Engineer: The target is a DUF6993 domain-containing protein from Arthrobacter: MPATTETAEPAVQTAEASAVEVAERHVRDQLEKLAASSPRPNESQMLKAMTAAGFAEDDIEVSADITPTGLAVDAIEAAAPVDEQCIIGQVREGEVAMSVLPVLPGGNCFVGNGS

The starting antibody Fv, numbered sequentially along each chain, is: VH: QVQLVQSGAEVKKPGSSVKVSCKASGYTINDYSIHWVRQAPGQGLEWIGYIYPKYGSIEYNQKFKDKATITADESTNTAYMELSSLRSEDTAVYYCARGRRGLSYWGQGTLVTVSS VL: DIQMTQSPSTLSASVGDRVTITCSASSSIYHVHWYQQKPGKAPKLLIYTNSNLQSGVPARFSGSGSGTEFTLTISSLQPDDFATYYCHQRYGDISTFGQGTKVEVK

A model of the two together, with the target as the first chain:
Amino acid sequence: MPATTETAEPAVQTAEASAVEVAERHVRDQLEKLAASSPRPNESQMLKAMTAAGFAEDDIEVSADITPTGLAVDAIEAAAPVDEQCIIGQVREGEVAMSVLPVLPGGNCFVGNGS
Amino acid sequence: QVQLVQSGAEVKKPGSSVKVSCKASGYTINDYSIHWVRQAPGQGLEWIGYIYPKYGSIEYNQKFKDKATITADESTNTAYMELSSLRSEDTAVYYCARGRRGLSYWGQGTLVTVSS
Amino acid sequence: DIQMTQSPSTLSASVGDRVTITCSASSSIYHVHWYQQKPGKAPKLLIYTNSNLQSGVPARFSGSGSGTEFTLTISSLQPDDFATYYCHQRYGDISTFGQGTKVEVK
């Protein structure tokens, strides 16, 4: 009689994807589509990709697409909130990187944005 | 303080047009969207469309895309909505409201009455 | 287009009651906002982004929900709370209001 008593590790539950996970996938898909045709997108293109992911323009924050000296930035980020988390997507030379961070005090995703 | 002040009430004949203004103070309209919402007498709220001047974005509820024209003038910090080919069914209070995290600031409303 | 269905359409309640208003979206959305409107006045934002209390709004108001089902709760109804309430969503470029819920004196 095999005596394999499973120690109760917290079960990995097969649950529906969370709202944050769903939003992250939508944003990734849209930014990868954008990056494939525009490896260094501008602010307006980032905004359109985020609205295609289902976010209202009002809830989207985009980092600057040029430096203070007028040169194009290497990377541009866009963010929107879901469930007190910011879904952040970066495009850098055709590559997409995603992160999820808590909203900042005041509810914004990037430092220096007013409300 | 953020304020949206709308132009005064209008009485119009069917077939004419009206242009409602929404003057913002306390912020620069380029930085936020302005939405237009109507409310017919005794009825609920109905979204018409928005403009986000910074991005040049304008979108309409399909019901109103041949009825309403939304514009903004950054130099006067004022948004506008023009309604064309007015019918009696267009009688309503028209509101402007500033976007971001819902519609957080509202104008006082402009009553447009369309009657023969 | 995403439809927002509020329930109930009219609600009779007394001061001190717990009031719950629901909105159902025809498909999954990220954010719902809630507004209060009194006769002759512009709507007033109460709750933004499902659960965030707007500045100056009493703590007896709260919001919850995700996906397709969202609720506004007034924990202990006050005389000032007899009004009509609207839910509101925006998915991408298109915005929709619920039809409204009138909260009346019982």

How does it sit?

Analyst: Structures and effects here all come from computation, without lab measurement. Heavy-chain Ser33 and His35 hydrogen-bond to target Asp58, and heavy-chain Tyr50 and Ser57 to target Glu57. Light-chain Tyr30 and His31 lie against target Phe55, while light-chain Arg90 forms a salt bridge with Asp58.

Engineer: True or false: heavy-chain Lys54Arg with light-chain Tyr30Lys changes predicted binding very little.

Analyst: False; it deteriorates sharply. Lys54 only grazes target Glu43, but Tyr30 covers target Ala23, Gly54 and Phe55 and hydrogen-bonds to His26 and the Ala53 backbone. Losing that ring is the likelier cause, though the variant cannot be placed reliably. The starting design remains our reference.

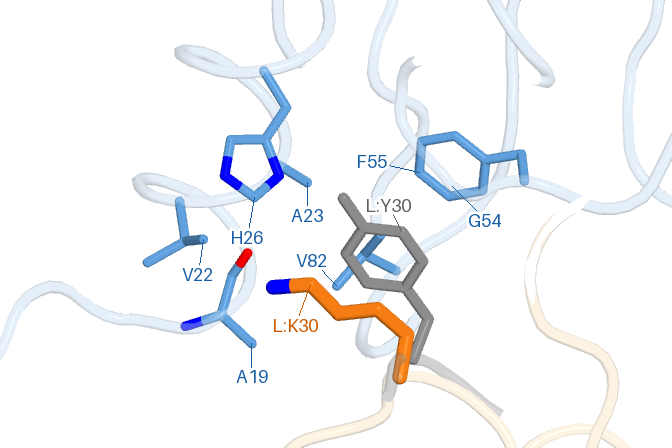
Light-chain Tyr30Lys, overlaid on the earlier pose near target His26 and Phe55, with the old side chain gray, the new orange and the target blue. The close-ups each come from a single predicted structure, whose polar contacts are dashed; some don't hold up in repeat predictions, and the text doesn't count them.

Engineer: Could heavy-chain Tyr55Trp and Arg100Leu weaken the interaction?

Analyst: Yes, a large loss is predicted. Tryptophan lacks the hydroxyl Tyr55 offers target Glu43, and leucine cannot reproduce Arg100's hydrogen bond to target Asn108. Without a trustworthy pose, either could be responsible.

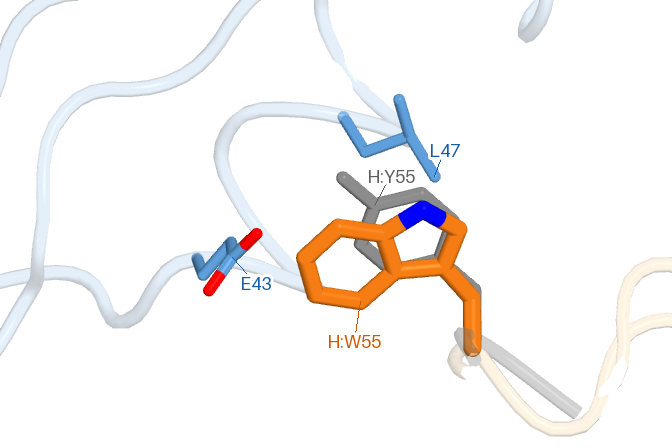
Heavy-chain Tyr55Trp, overlaid on the earlier pose beside target Glu43 and Leu47.

Engineer: Does heavy-chain Arg100Lys with light-chain His31Trp and Tyr91Ser hold on more tightly?

Analyst: Seemingly not; its predicted grip loosens greatly. Lys100 loses the bond to target Asn108, and Ser91 hardly reaches target Gly54, where tyrosine rested. Trp31 still bonds to target Asp59, but not to the Pro81 backbone.

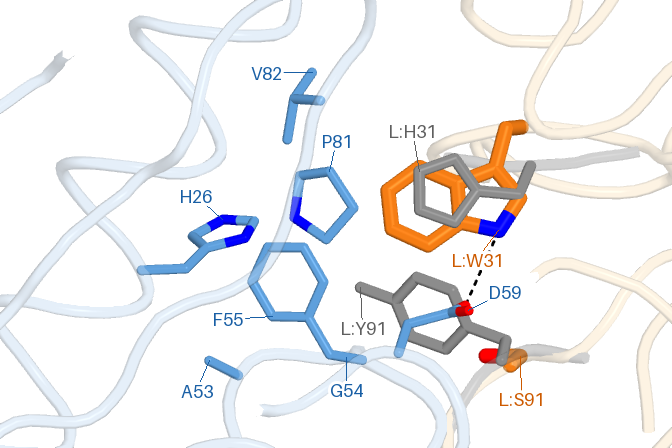
Light-chain His31Trp and Tyr91Ser around target Gly54, Asp59 and Pro81.

Engineer: Tell me if heavy-chain Ser57Arg with light-chain Tyr30Val and Tyr91Ser compromises binding.

Analyst: Yes, predicted binding is compromised. Arg57 turns a hydrogen bond with target Glu57 into a salt bridge, but both rings over target Gly54 disappear, as does light-chain Gly92's backbone bond to it. The new charge pair apparently cannot compensate.

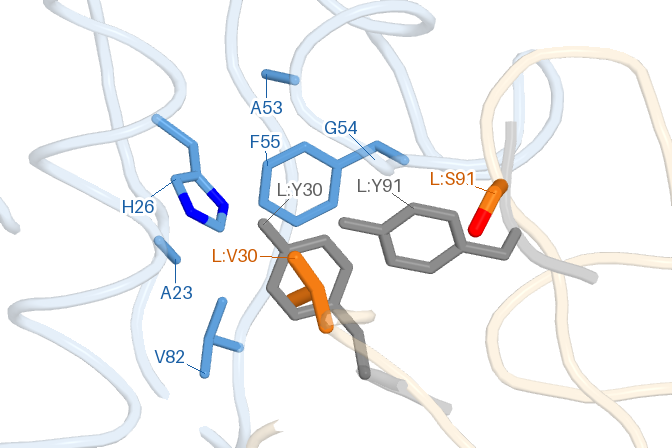
Light-chain Tyr30Val and Tyr91Ser near target His26 and Gly54.

Engineer: True or false: heavy-chain Tyr32Asn with light-chain Arg90Lys and Gly92Ala leaves predicted binding much the same.

Analyst: True. Lys90 preserves the salt bridge to target Asp58, Ala92 preserves the backbone bond to target Gly54, and Tyr32 had little contact to lose.

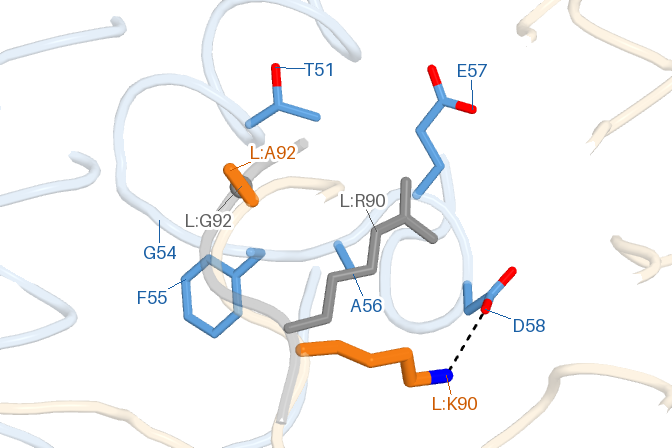
Light-chain Arg90Lys and Gly92Ala beside target Gly54 and Asp58.

Engineer: Could heavy-chain Lys54Arg with light-chain Asn52Tyr weaken the interaction?

Analyst: Unlikely; it should stay similar. Tyr52 gains a hydrogen bond to target Glu84 and contact with Gly107, without evident benefit. Arg54 makes no lasting contact, and its tolerance here points toward light-chain Tyr30Lys as the first step's problem.

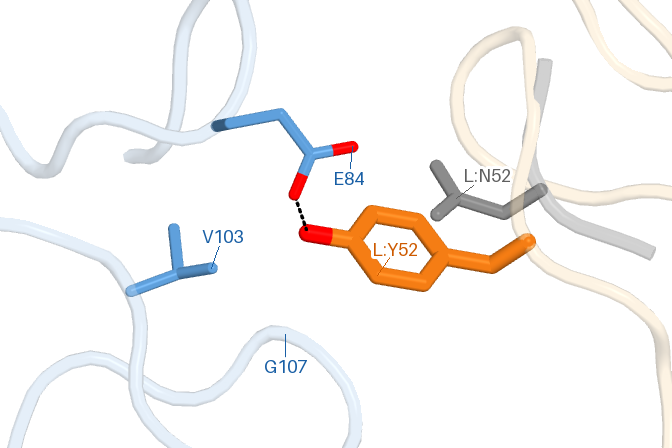
Light-chain Asn52Tyr near target Glu84 and Gly107.

Engineer: Do heavy-chain Tyr32Ser and Tyr50Lys with light-chain Tyr30Gln tighten the hold?

Analyst: Seemingly not; the modelled grip is far looser. Ser32 sits clear of the target, and Lys50 trades a hydrogen bond and ring contact with target Glu57 for a salt bridge. Gln30 merely brushes target Val82, abandoning the patch tyrosine covered.

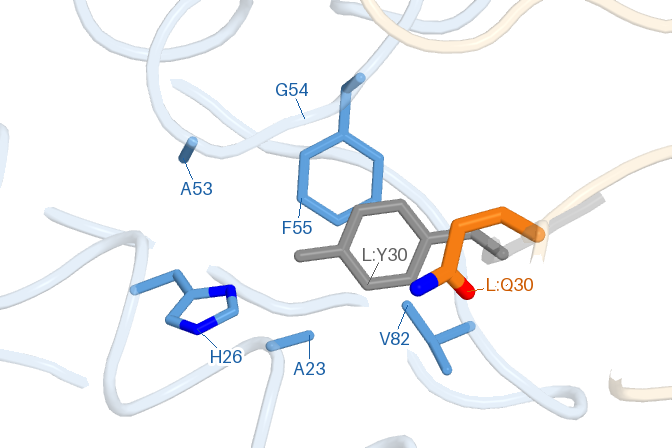
Light-chain Tyr30Gln near target His26, Phe55 and Val82.

Engineer: Tell me if light-chain Asn52Thr, Arg90Asn and Tyr91Trp compromise binding.

Analyst: They don't; predicted binding strengthens, making this the reference. Asn90 hydrogen-bonds to target Asp59, replacing the Asp58 salt bridge. Trp91 lays a broader ring on target Gly54, while Thr52 remains peripheral. Light-chain Asp93 also gains contact with target Ala56 and the Glu57 backbone. The loop may fit better, but no edit earns sole credit.

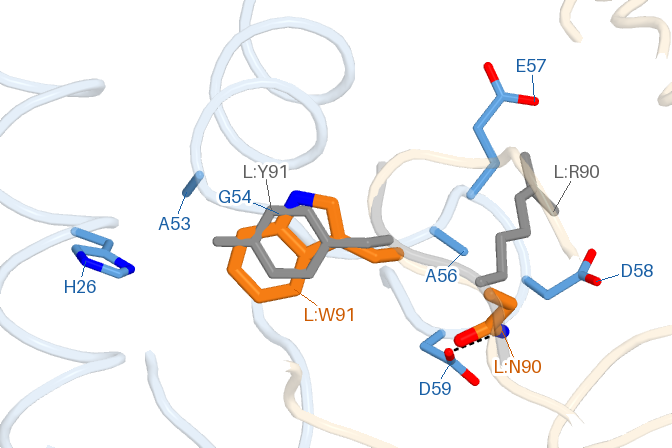
Light-chain Arg90Asn and Tyr91Trp around target Gly54, Asp58 and Asp59.

Engineer: True or false: light-chain Tyr30Phe, His31Tyr and Asn90Tyr hardly change predicted binding.

Analyst: False; it deteriorates. Phe30 keeps broad contact but lacks the hydroxyl for target His26 and Ala53. Tyr31 loses the bond to target Pro81, and Tyr90 bonds to target Asp58 instead of Asp59. Light-chain Asp93's contacts vanish too.

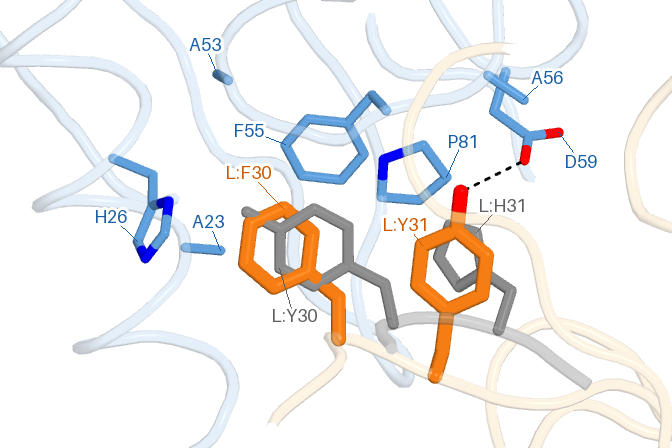
Light-chain Tyr30Phe and His31Tyr near target His26, Phe55 and Asp59.

Engineer: Could heavy-chain His35Asn with light-chain Ser51Thr and Gly92Pro weaken the interaction?

Analyst: Yes, it likely weakens it greatly. Asn35 loses the hydrogen bond to target Asp58. Pro92 loses the backbone bond to target Gly54, plausibly because proline has no amide hydrogen to donate. Ser51 was marginal, and Thr51 makes no stable contact.

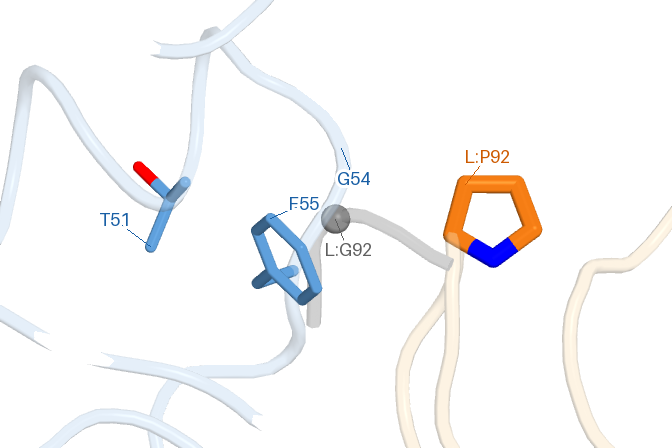
Light-chain Gly92Pro beside target Gly54.

Engineer: Does light-chain Tyr30Ser with His31Val hold on more tightly?

Analyst: Seemingly not; its predicted grip loosens. Ser30 only skims the surface tyrosine covered. Val31 still meets target Phe55 but loses Asp59 and Pro81. Both side chains are probably too short.

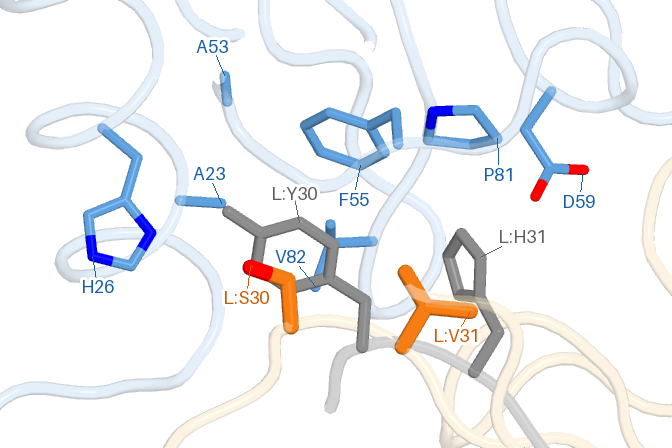
Light-chain Tyr30Ser and His31Val near target His26, Phe55 and Asp59.

Engineer: Tell me if light-chain His31Phe and Asn50Thr compromise binding.

Analyst: They don't; it should strengthen, and this becomes the reference. Phe31 rests against target Phe55 and Asp59, giving up histidine's hydrogen bonds. Thr50 loses a faint contact with target Asp83. A nonpolar ring may suit this surface, though the edits are not separated.

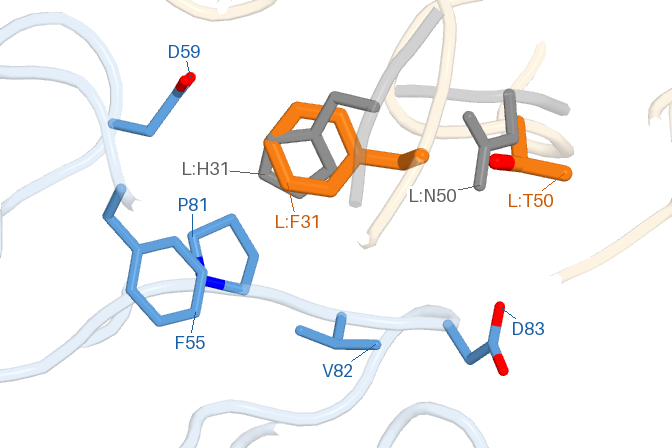
Light-chain His31Phe and Asn50Thr near target Phe55, Asp59 and Asp83.

Engineer: True or false: light-chain Asn90Gln and Asp93Gly change predicted binding very little.

Analyst: True. Gln90 bonds to target Asp58 instead of Asp59. Gly93 gives up contacts with target Ala56 and Glu57, but also removes a negative charge beside Glu57, so the effects may cancel.

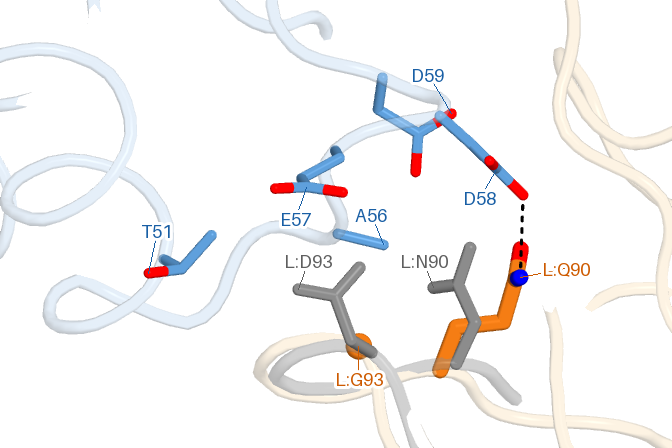
Light-chain Asn90Gln and Asp93Gly along target Ala56 to Asp59.

Engineer: Could heavy-chain Tyr52Asn and Arg101Tyr with light-chain Asn90Asp weaken the interaction?

Analyst: Unlikely; it should stay similar. Asn52 replaces ring contact with a hydrogen bond to target Glu57. Tyr101 exchanges bonds to target Gly106, Asn108 and Ser115 for bonds to Glu61 and the Asp58 backbone. Asp90 puts like charge beside target Asp59, perhaps offsetting any gain.

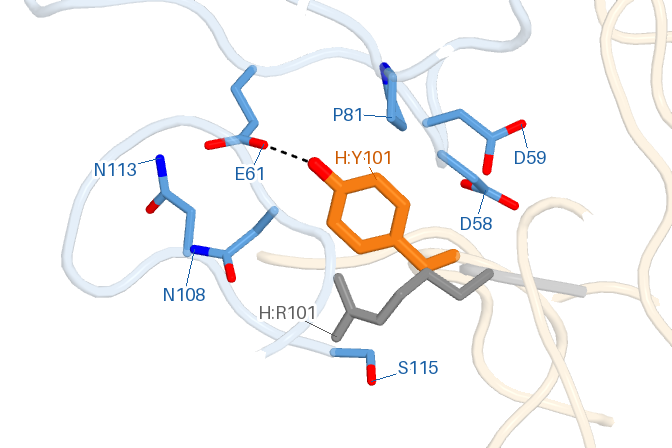
Heavy-chain Arg101Tyr among target Asp58, Glu61 and Asn108.

Engineer: Do heavy-chain Ser33Gly, Ile34Val and Arg100Lys tighten the hold?

Analyst: Seemingly not; the predicted grip stays similar. Gly33 loses the bond to target Asp58, Lys100 loses those to target Glu61 and Asn108, and position 34 stays out of contact. The contacts don't explain this tolerance, but it suggests the light-chain edits drove the third step's loss.

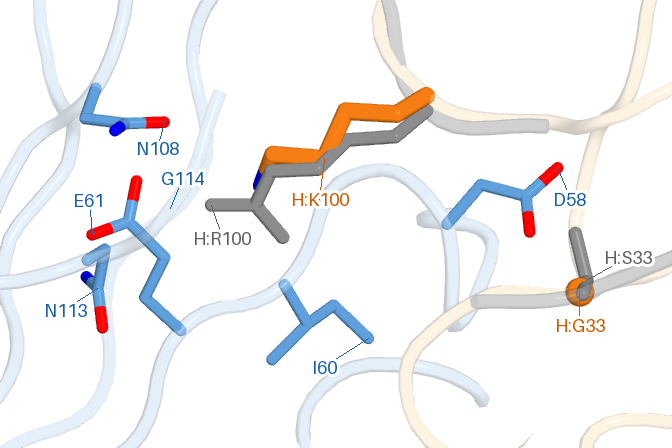
Heavy-chain Ser33Gly and Arg100Lys near target Asp58, Glu61 and Asn108.

Engineer: Tell me if light-chain Ser51Leu and Thr52Ala compromise binding.

Analyst: No, predicted binding is intact, and the reference stays. Leu51 gains contact with target Asp83 and Glu84, while Ala52 loses the hydrogen bond Thr52 now makes to Glu84. This edge seems forgiving.

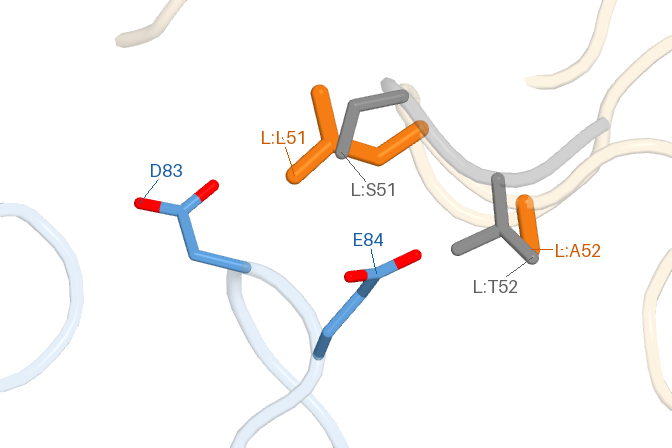
Light-chain Ser51Leu and Thr52Ala beside target Asp83 and Glu84.

Engineer: Which design is best overall?

Analyst: The twelfth step's, with a confidently modelled interface and far better predicted binding than the start. It carries light-chain His31Phe, Asn50Thr, Asn52Thr, Arg90Asn and Tyr91Trp: VH: QVQLVQSGAEVKKPGSSVKVSCKASGYTINDYSIHWVRQAPGQGLEWIGYIYPKYGSIEYNQKFKDKATITADESTNTAYMELSSLRSEDTAVYYCARGRRGLSYWGQGTLVTVSS VL: DIQMTQSPSTLSASVGDRVTITCSASSSIYFVHWYQQKPGKAPKLLIYTTSTLQSGVPARFSGSGSGTEFTLTISSLQPDDFATYYCHQNWGDISTFGQGTKVEVK

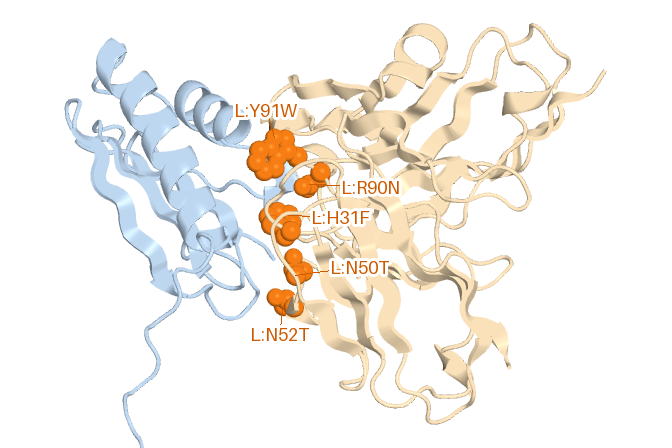
The final complex, target pale blue and binder pale orange, with side chains changed from the start as orange spheres.

Engineer: What does this target want from a binder?

Analyst: The predictions favor aromatic cover over target Gly54 and Phe55: light-chain Tyr30 with its hydroxyl, Phe31 and Trp91. They favor a backbone donor at light-chain 92, and neutral hydrogen-bonding side chains for target Glu57 to Asp59, notably heavy-chain His35, Tyr50 and Ser57, with light-chain 90 more permissive. New salt bridges to Glu57 rescue nothing.

Because edits come in groups, individual roles remain inferences. Still, the predictions argue against replacing light-chain Tyr30, shrinking light-chain 31 or 91, or putting proline at light-chain 92.